Mutating a Minibinder Against RGS3

The target is the RGS domain of mouse Regulator of G-protein signaling 3 (RGS3).

Target sequence: SLEKLLLHKYGLEVFQAFLRTEFSEENLEFWLACEDFKKVKSQSKMAAKAKKIFAEFIAIQACKEVNLDSYTREHTKENLQSITRGCFDLAQKRIFGLMEKDSYPRFLRSDLYLDLINQKKMSPPL

Starting binder sequence: SDDEEMRLRNIAMRLEKAGREMEEGGGTLSPEDEEHLRRILAQIRDEEEFEYVMSEVRRLLARAGVSREAIDEIVSAFVEAWRRLQ

The two are predicted to dock like this:
């Protein structure tokens, strides 16, 4: 599963390389940034990081803009009014779903994935 | 449908990123990235989808500040590459 792939050190690295070949690595970068955000303990650091993530990935014309529908984008923007650990959960779920339905099936058929399995660096996530 | 629009918008955003990399690279991509570009273009099913995607690519590149001349060159390259896949 994509969940198991992203928990594996080599799986994550190879999937990131694959997304680079498809010009879509910002999706994984955003997902990872959201994971790191949820580990932040200080409220002041959490607030600063949330604003940075929004500006980098979610704002219209962000340099690493990810493909979100208007509702999810507005919902996330509203969450910045009172930042909590869950403020990116909907956006993160949407981007994970995008990768799971689009990039991940192509990755499983890619040479990058087959080389990873053939070298026994990772068991198949099937 | 909304799912099809999201699919085509996703393709356009990936092509816009490739176009910006071409601009940074003096109008070219590495041979490896050219192969990857071809694989992205192959995900476009017909001419109607291609026209929609190119319209979105132009809009996204303009939004990112790419000059009209550079946009024309980038889209011309994508048109030529897609025609070869037909």
């Amino acid at each position: 599963s994509l969940e198991k792939l992203l928990l594996h050190k080599y799986g994550l690295e190879v999937f990131q390389a694959f997304l680079r070949t498809e010009f879509s690595e910002e999706n994984l970068e955003f997902w990872l940034a959201c994971e790191d955000f949820k580990k932040v303990k200080s409220q002041s650091k959490m607030a600063a990081k949330a604003k940075k993530i929004f500006a980098e990935f979610i704002a219209i014309q962000a340099c690493k803009e990810v493909n979100l529908d208007s509702y999810t984008r507005e919902h996330t923007k509203e969450n910045l009014q009172s930042i909590t650990r869950g403020c990116f959960d909907l956006a993160q779920k949407r981007i994970f779903g995008l990768m799971e339905k689009d990039s991940y099936p192509r990755f499983l058929r890619s040479d990058l994935y087959l080389d990873l399995i053939n070298q026994k660096k990772m068991s198949p996530p099937l | 449908s909304d799912d099809e629009e999201m699919r085509l918008r996703n393709i356009a955003m990936r092509l816009e990123k490739a176009g910006r990399e071409m601009e940074e690279g003096g109008g070219t991509l590495s041979p490896e990235d050219e192969e990857h570009l071809r694989r992205i273009l192959a995900q476009i099913r017909d001419e109607e989808e291609f026209e929609y995607v190119m319209s979105e690519v132009r809009r996204l590149l303009a939004r990112a500040g790419v000059s009209r001349e550079a946009i024309d060159e980038i889209v011309s390259a994508f048109v030529e590459a897609w025609r070869r896949l037909q």

All structures here are modeled rather than measured, so every effect on binding is a prediction.

1. What do M6F and N10D, both in helix 1, do to the starting binder? Result: Predicted affinity probably falls, and the starting design remains the current lead. Binder F6 keeps the backbone hydrogen bond to target N67 and adds packing against N67, L68 and D69. Binder D10, however, trades a hydrogen bond to target D102 for a close approach between negative charges. That repulsion may offset the new packing.

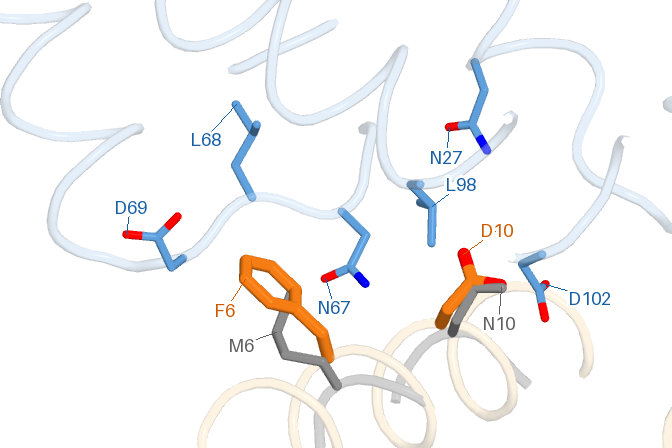
M6F and N10D near target N67, L68, D69 and D102, with old side chains in gray, new ones in orange and target residues in blue. In every panel, a dashed line is a polar contact in that particular model; a bond that most other predictions lack is treated as absent in the text.

2. How does the binder respond to A18V in helix 1 and H36R in helix 2? Result: Predicted affinity is essentially unchanged, and neither mutation is kept. Binder V18 rests against target F23, as alanine does. Binder R36 retains target T21, reaches F23 and hydrogen bonds to the backbone of R20. Elsewhere, binder D3 gains a salt bridge to target K101 while binder D33 loses one to target R20, so gains and losses may cancel.

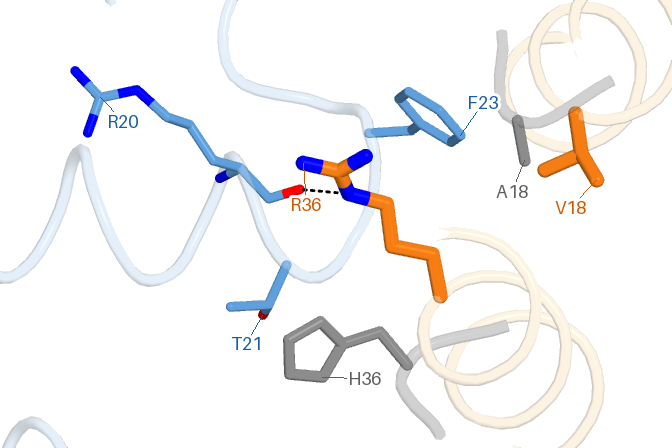
A18V and H36R beside target R20, T21 and F23.

3. What happens when A18V is paired with its helix 1 neighbor K17R? Result: The pair is predicted to stabilize the complex and enters the current lead. Binder R17 gives up lysine's salt bridge to target E25 but keeps the one to E26, packs against F23 and E26, and hydrogen bonds to the backbones of F23 and E65. Binder V18 still meets target F23. Arginine's broad, donor-rich tip plausibly helps, although neither mutation is tested alone.

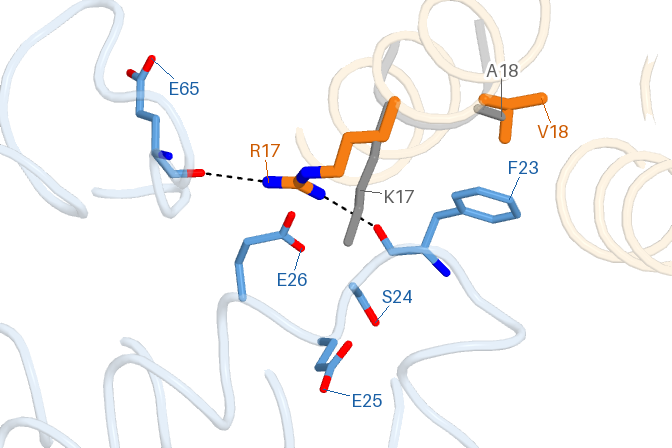
K17R and A18V with target F23, E25, E26 and E65.

4. What is the effect of L60R and A64R in helix 3? Result: Predicted affinity rises, and both arginines are carried forward. Neither original residue has a lasting contact with the target. Both new ones form salt bridges with target E65, and binder R64 also lies against target Q61 and hydrogen bonds to the backbones of Q61 and A62. Long, positive side chains appear to extend the interface along this target loop.

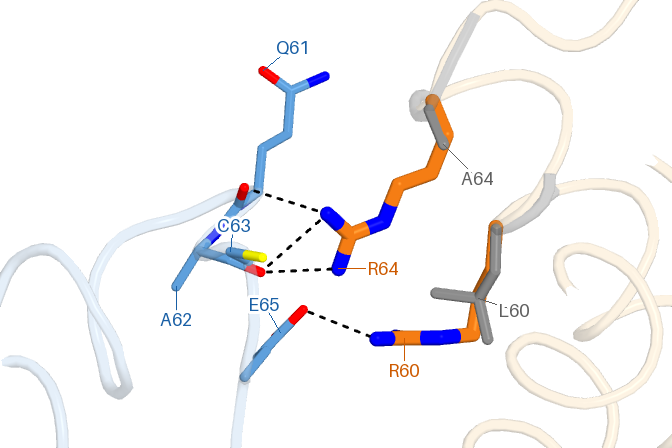
L60R and A64R next to target Q61, A62, C63 and E65.

5. How do M13F and R17Q in helix 1 affect the complex? Result: They are predicted to destabilize it severely, so the current lead stands. In the lead, binder M13 nestles against target E65, V66 and N67, while binder R17 contacts target F23 and pairs with E26. The mutant cannot be placed reliably on the target, leaving its contacts unknown. A rigid ring at 13, the lost charge at 17, or both could be responsible.

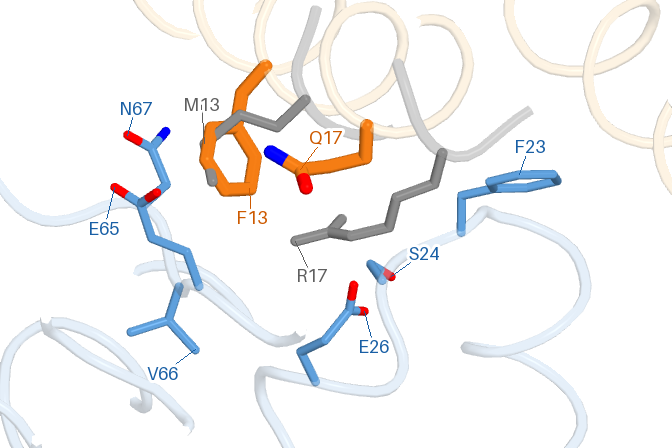
M13F and R17Q with target F23, E26, E65, V66 and N67.

6. What follows from combining E5I, N10D and R17K in helix 1? Result: Predicted affinity falls, and all three are dropped. Binder position 5 makes no stable target contact in either form. Binder D10 loses both the packing against target L98 and the hydrogen bond to D102, whose charge it now shares. Binder K17 keeps the salt bridge to target E26 but no longer packs against it. Either interface mutation could account for the decline.

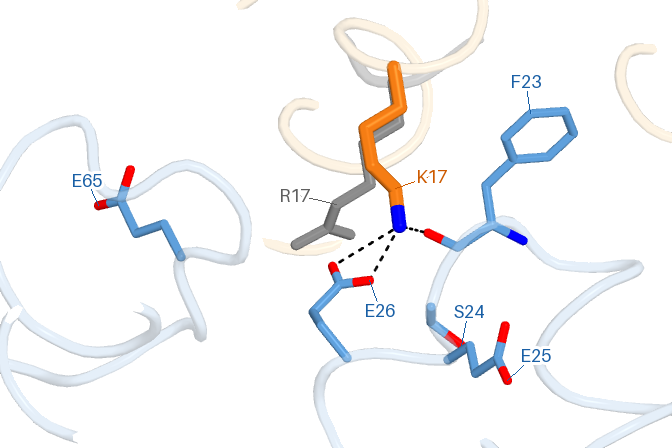
R17K near target F23, E25, E26 and E65.

7. How does the current lead fare with V18H in helix 1 and Q43Y in helix 2? Result: Predicted affinity falls steeply, and the pair is discarded. Binder H18 still touches target F23, while binder Y43 lies against target R106 without glutamine's hydrogen bond. Binder I40 loses target F23, and binder R17 now sits near the positive target R20. The bulkier rings may disturb the surrounding fit.

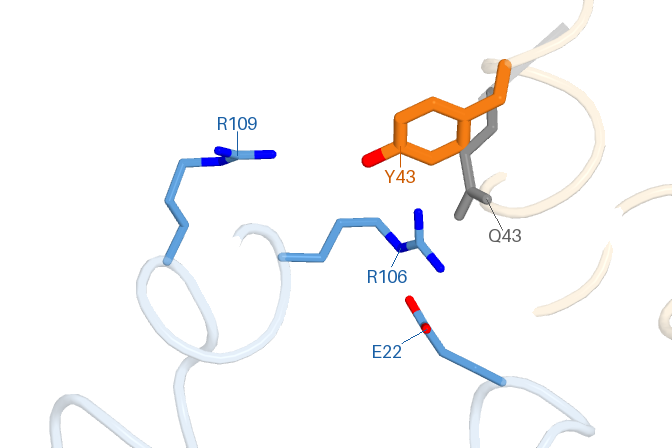
Q43Y beside target E22, R106 and R109.

8. What do M6F and N10D do when joined by H36N in helix 2? Result: Together they are predicted to stabilize the complex, and this variant becomes the current lead. Binder F6 keeps its contacts with target N67 and adds L68. Binder N36 sits against target T21, as histidine does. Binder D10 again loses target L98 and faces D102 without a hydrogen bond. These contacts do not readily explain the contrast with trial 1, and because the background has also changed, H36N cannot take sole credit.

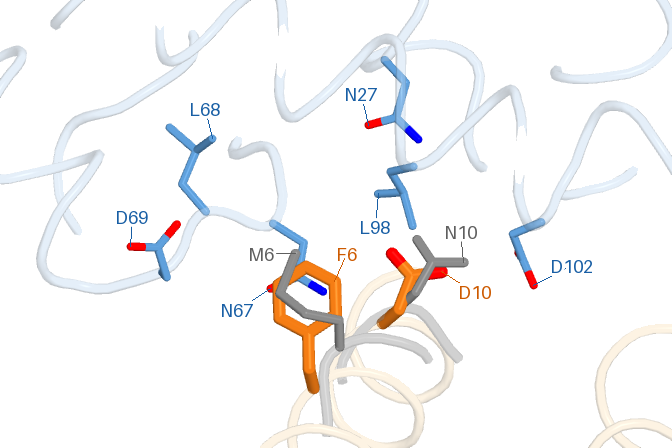
M6F and N10D with target N67, L68, L98 and D102.

9. What comes of R17K and V18A in helix 1 together with R64H in helix 3? Result: Predicted affinity falls, leaving the current lead in place. Binder K17 forms salt bridges with target E25 and E26, and binder A18 still meets target F23. Binder H64 only grazes target Q61, A62 and C63, without arginine's hydrogen bonds to their loop. Its shorter reach may contribute, as may the loss of the salt bridge from binder R14 to target E22.

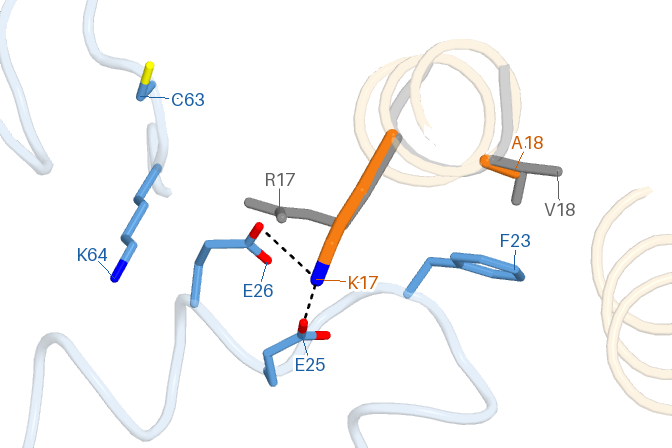
R17K and V18A near target F23, E25 and E26.

10. Where does predicted affinity go with R9W, D10N and R64M? Result: It stays about level, and the mutations are not adopted. In helix 1, binder W9 loses arginine's hydrogen bond to target N67, while binder N10 replaces a like-charge contact with a hydrogen bond to target D102. In helix 3, binder M64 loses the hydrogen bonds to target Q61 and A62. Relief at position 10 may balance the other two changes.

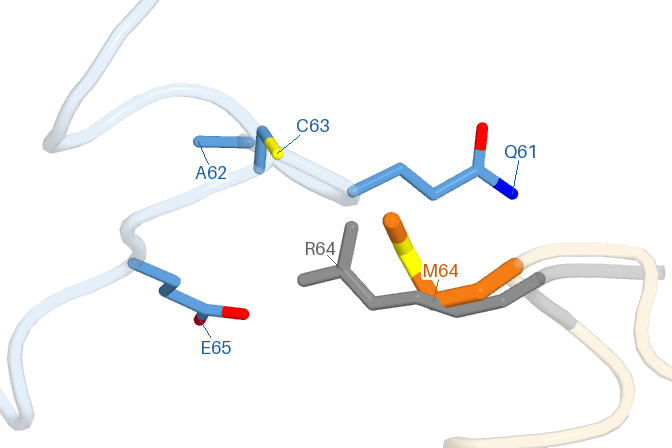
R64M beside target Q61, A62, C63 and E65.

11. What do R9N, R17K and V18A do together in helix 1? Result: They are predicted to destabilize the complex and are set aside. Binder N9 merely brushes target N67, which the longer arginine hydrogen bonds. Binder K17 and A18 both maintain contact with target F23, and the lysine pairs with target E25 as well as E26. Since several contacts are gained, the structure explains the decline only in part.

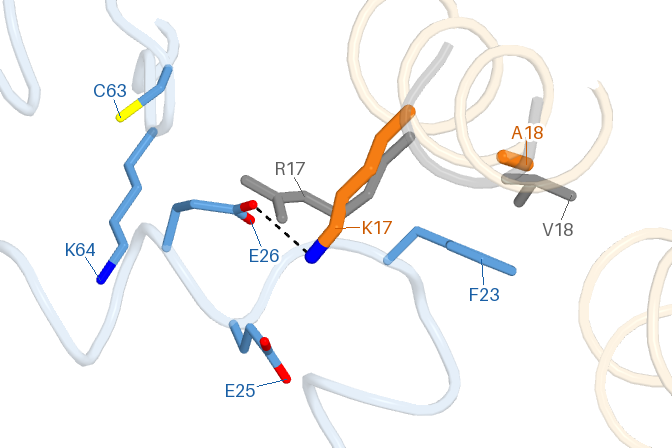
R17K and V18A alongside target F23, E25, E26, C63 and K64.

12. How does the complex respond to R14M and V18T in helix 1 plus D33Q in helix 2? Result: Predicted affinity falls sharply, and the current lead is retained. In the lead, all three binder positions touch target F23. Binder R14 also contacts target S24 and holds E22 through a salt bridge and a hydrogen bond to its backbone, neither of which a methionine side chain can supply. That loss is a plausible cause, but the mutant has no dependable bound arrangement to inspect.

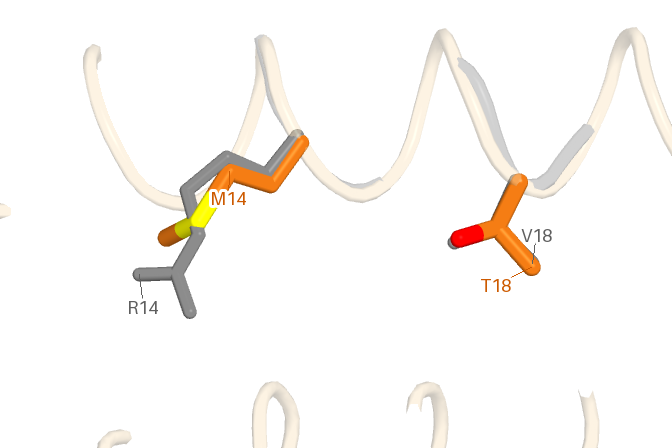
R14M and V18T, with the earlier binder superimposed on the new model.

13. What is the outcome of V18A with R64K? Result: The pair is predicted to destabilize the complex and is not kept. Binder A18 preserves contact with target F23, though with a smaller nonpolar side chain. Binder K64 remains positive but loses the hydrogen bonds to the backbones of target Q61 and A62. Charge alone does not reproduce arginine's contacts here, although either mutation could carry the cost.

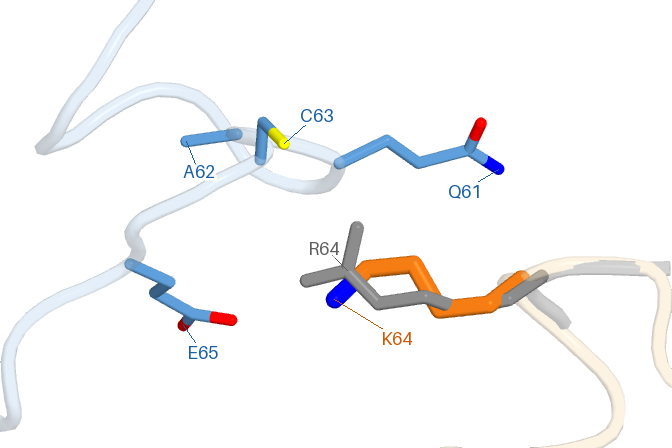
R64K near target Q61, A62, C63 and E65.

14. What happens with T28I in a binder loop and R64E in helix 3? Result: Predicted affinity falls slightly, so the current lead continues. Binder position 28 has no persistent target contact before or after. Binder E64 cannot donate arginine's hydrogen bonds and only skims target Q61. Neighboring binder R63 gains a salt bridge to target E65, which may cushion the charge reversal.

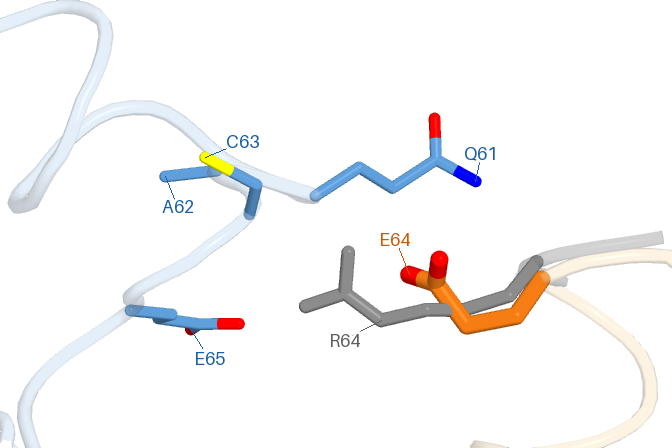
R64E with target Q61, A62, C63 and E65.

15. How do N36R and Q43E in helix 2 change the complex? Result: They are predicted to destabilize it, and neither is carried forward. Binder R36 touches target F23 as well as T21. Binder E43 turns packing against target R106 into a salt bridge but also sits near the acidic E22 and D102. Meanwhile, binder R14 loses its salt bridge to target E22, and binder I40 loses target E22 and F23. Repulsion and lost contacts may outweigh the new ion pair.

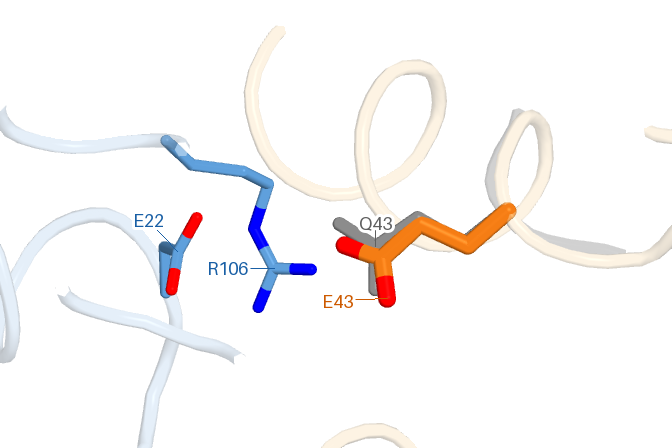
Q43E next to target E22 and R106.

16. What difference do F6Q and D10H make in helix 1? Result: Predicted affinity holds roughly steady, and the current lead stays. Binder Q6 gives up packing against target N67 and L68, keeps the backbone hydrogen bond to N67 and adds a hydrogen bond to K101. Binder H10 removes the like-charge contact, hydrogen bonds to target D102 and rests against L98. The new interactions seem to compensate for the missing phenyl ring.

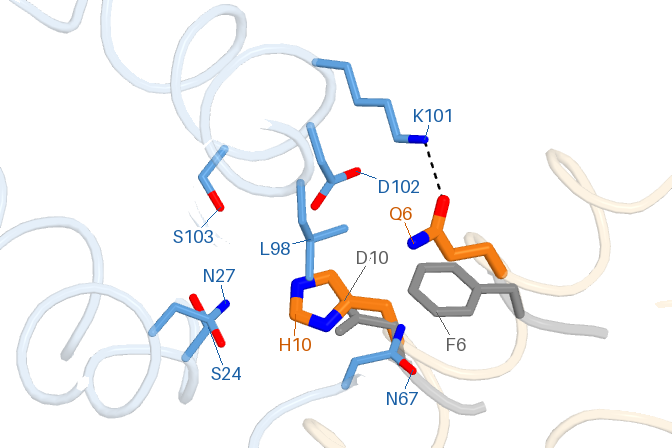
F6Q and D10H near target N67, L98, K101 and D102.

17. How does the binder fare with M13L and R17M in helix 1 and N36T in helix 2? Result: Predicted affinity falls by a large margin, and the mutations are dropped. Binder L13 keeps target E65 but loses V66 and N67. Binder M17 lies against target F23 and E26 but cannot form the salt bridge. Binder T36 gains contacts across target T21, E22 and F23, yet binder R9 and R14 lose their hydrogen bonds to target N67 and E22, respectively. The losses along helix 1 probably dominate.

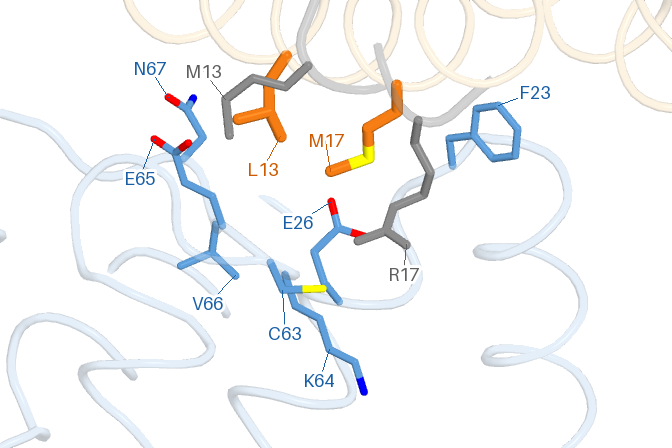
M13L and R17M with target F23, E26, E65, V66 and N67.

The best design overall is the lead from trial 8. It carries M6F, N10D, K17R, A18V, H36N, L60R and A64R, and its predicted affinity is far above that of the starting binder, with a confidently modeled interface.

Final binder sequence: SDDEEFRLRDIAMRLERVGREMEEGGGTLSPEDEENLRRILAQIRDEEEFEYVMSEVRRRLARRGVSREAIDEIVSAFVEAWRRLQ

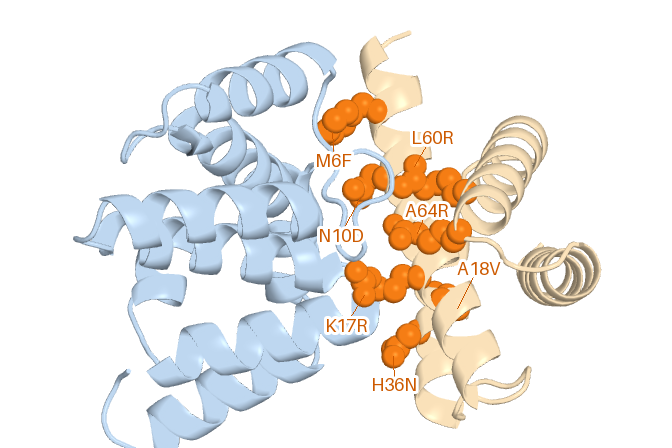
The whole final complex, with the target in pale blue, the binder in pale orange and side chains that differ from the start as orange spheres.

Against this target, the predictions favor a binder that surrounds target F23 and reaches nearby acids and backbone groups with arginines. Binder R14, R17, V18, E21, D33 and I40 all touch that ring, with binder R14 also pairing with target E22 and binder R17 with target E26. Along the target loop from Q61 to L68, the favored binder offers a flexible methionine at 13, a hydrogen bond donor with long reach at 9, and arginines at 60 and 64. Because mutations always come in groups, these individual preferences are inferences.

Binder positions 6 and 10 appear more tolerant: phenylalanine with aspartate and glutamine with histidine give similar predicted affinity, and the acid at 10 has no evident benefit of its own. Asparagine serves at 36, and neutral glutamine suits the mixed charges around 43. The predictions argue against replacing binder R17, even with lysine, and against methionine at 14, phenylalanine or leucine at 13, alanine, threonine or histidine at 18, and tyrosine or glutamate at 43. At 64, no replacement tried reproduces arginine's hydrogen bonds to the target backbone, although a variant carrying methionine there breaks even in predicted affinity.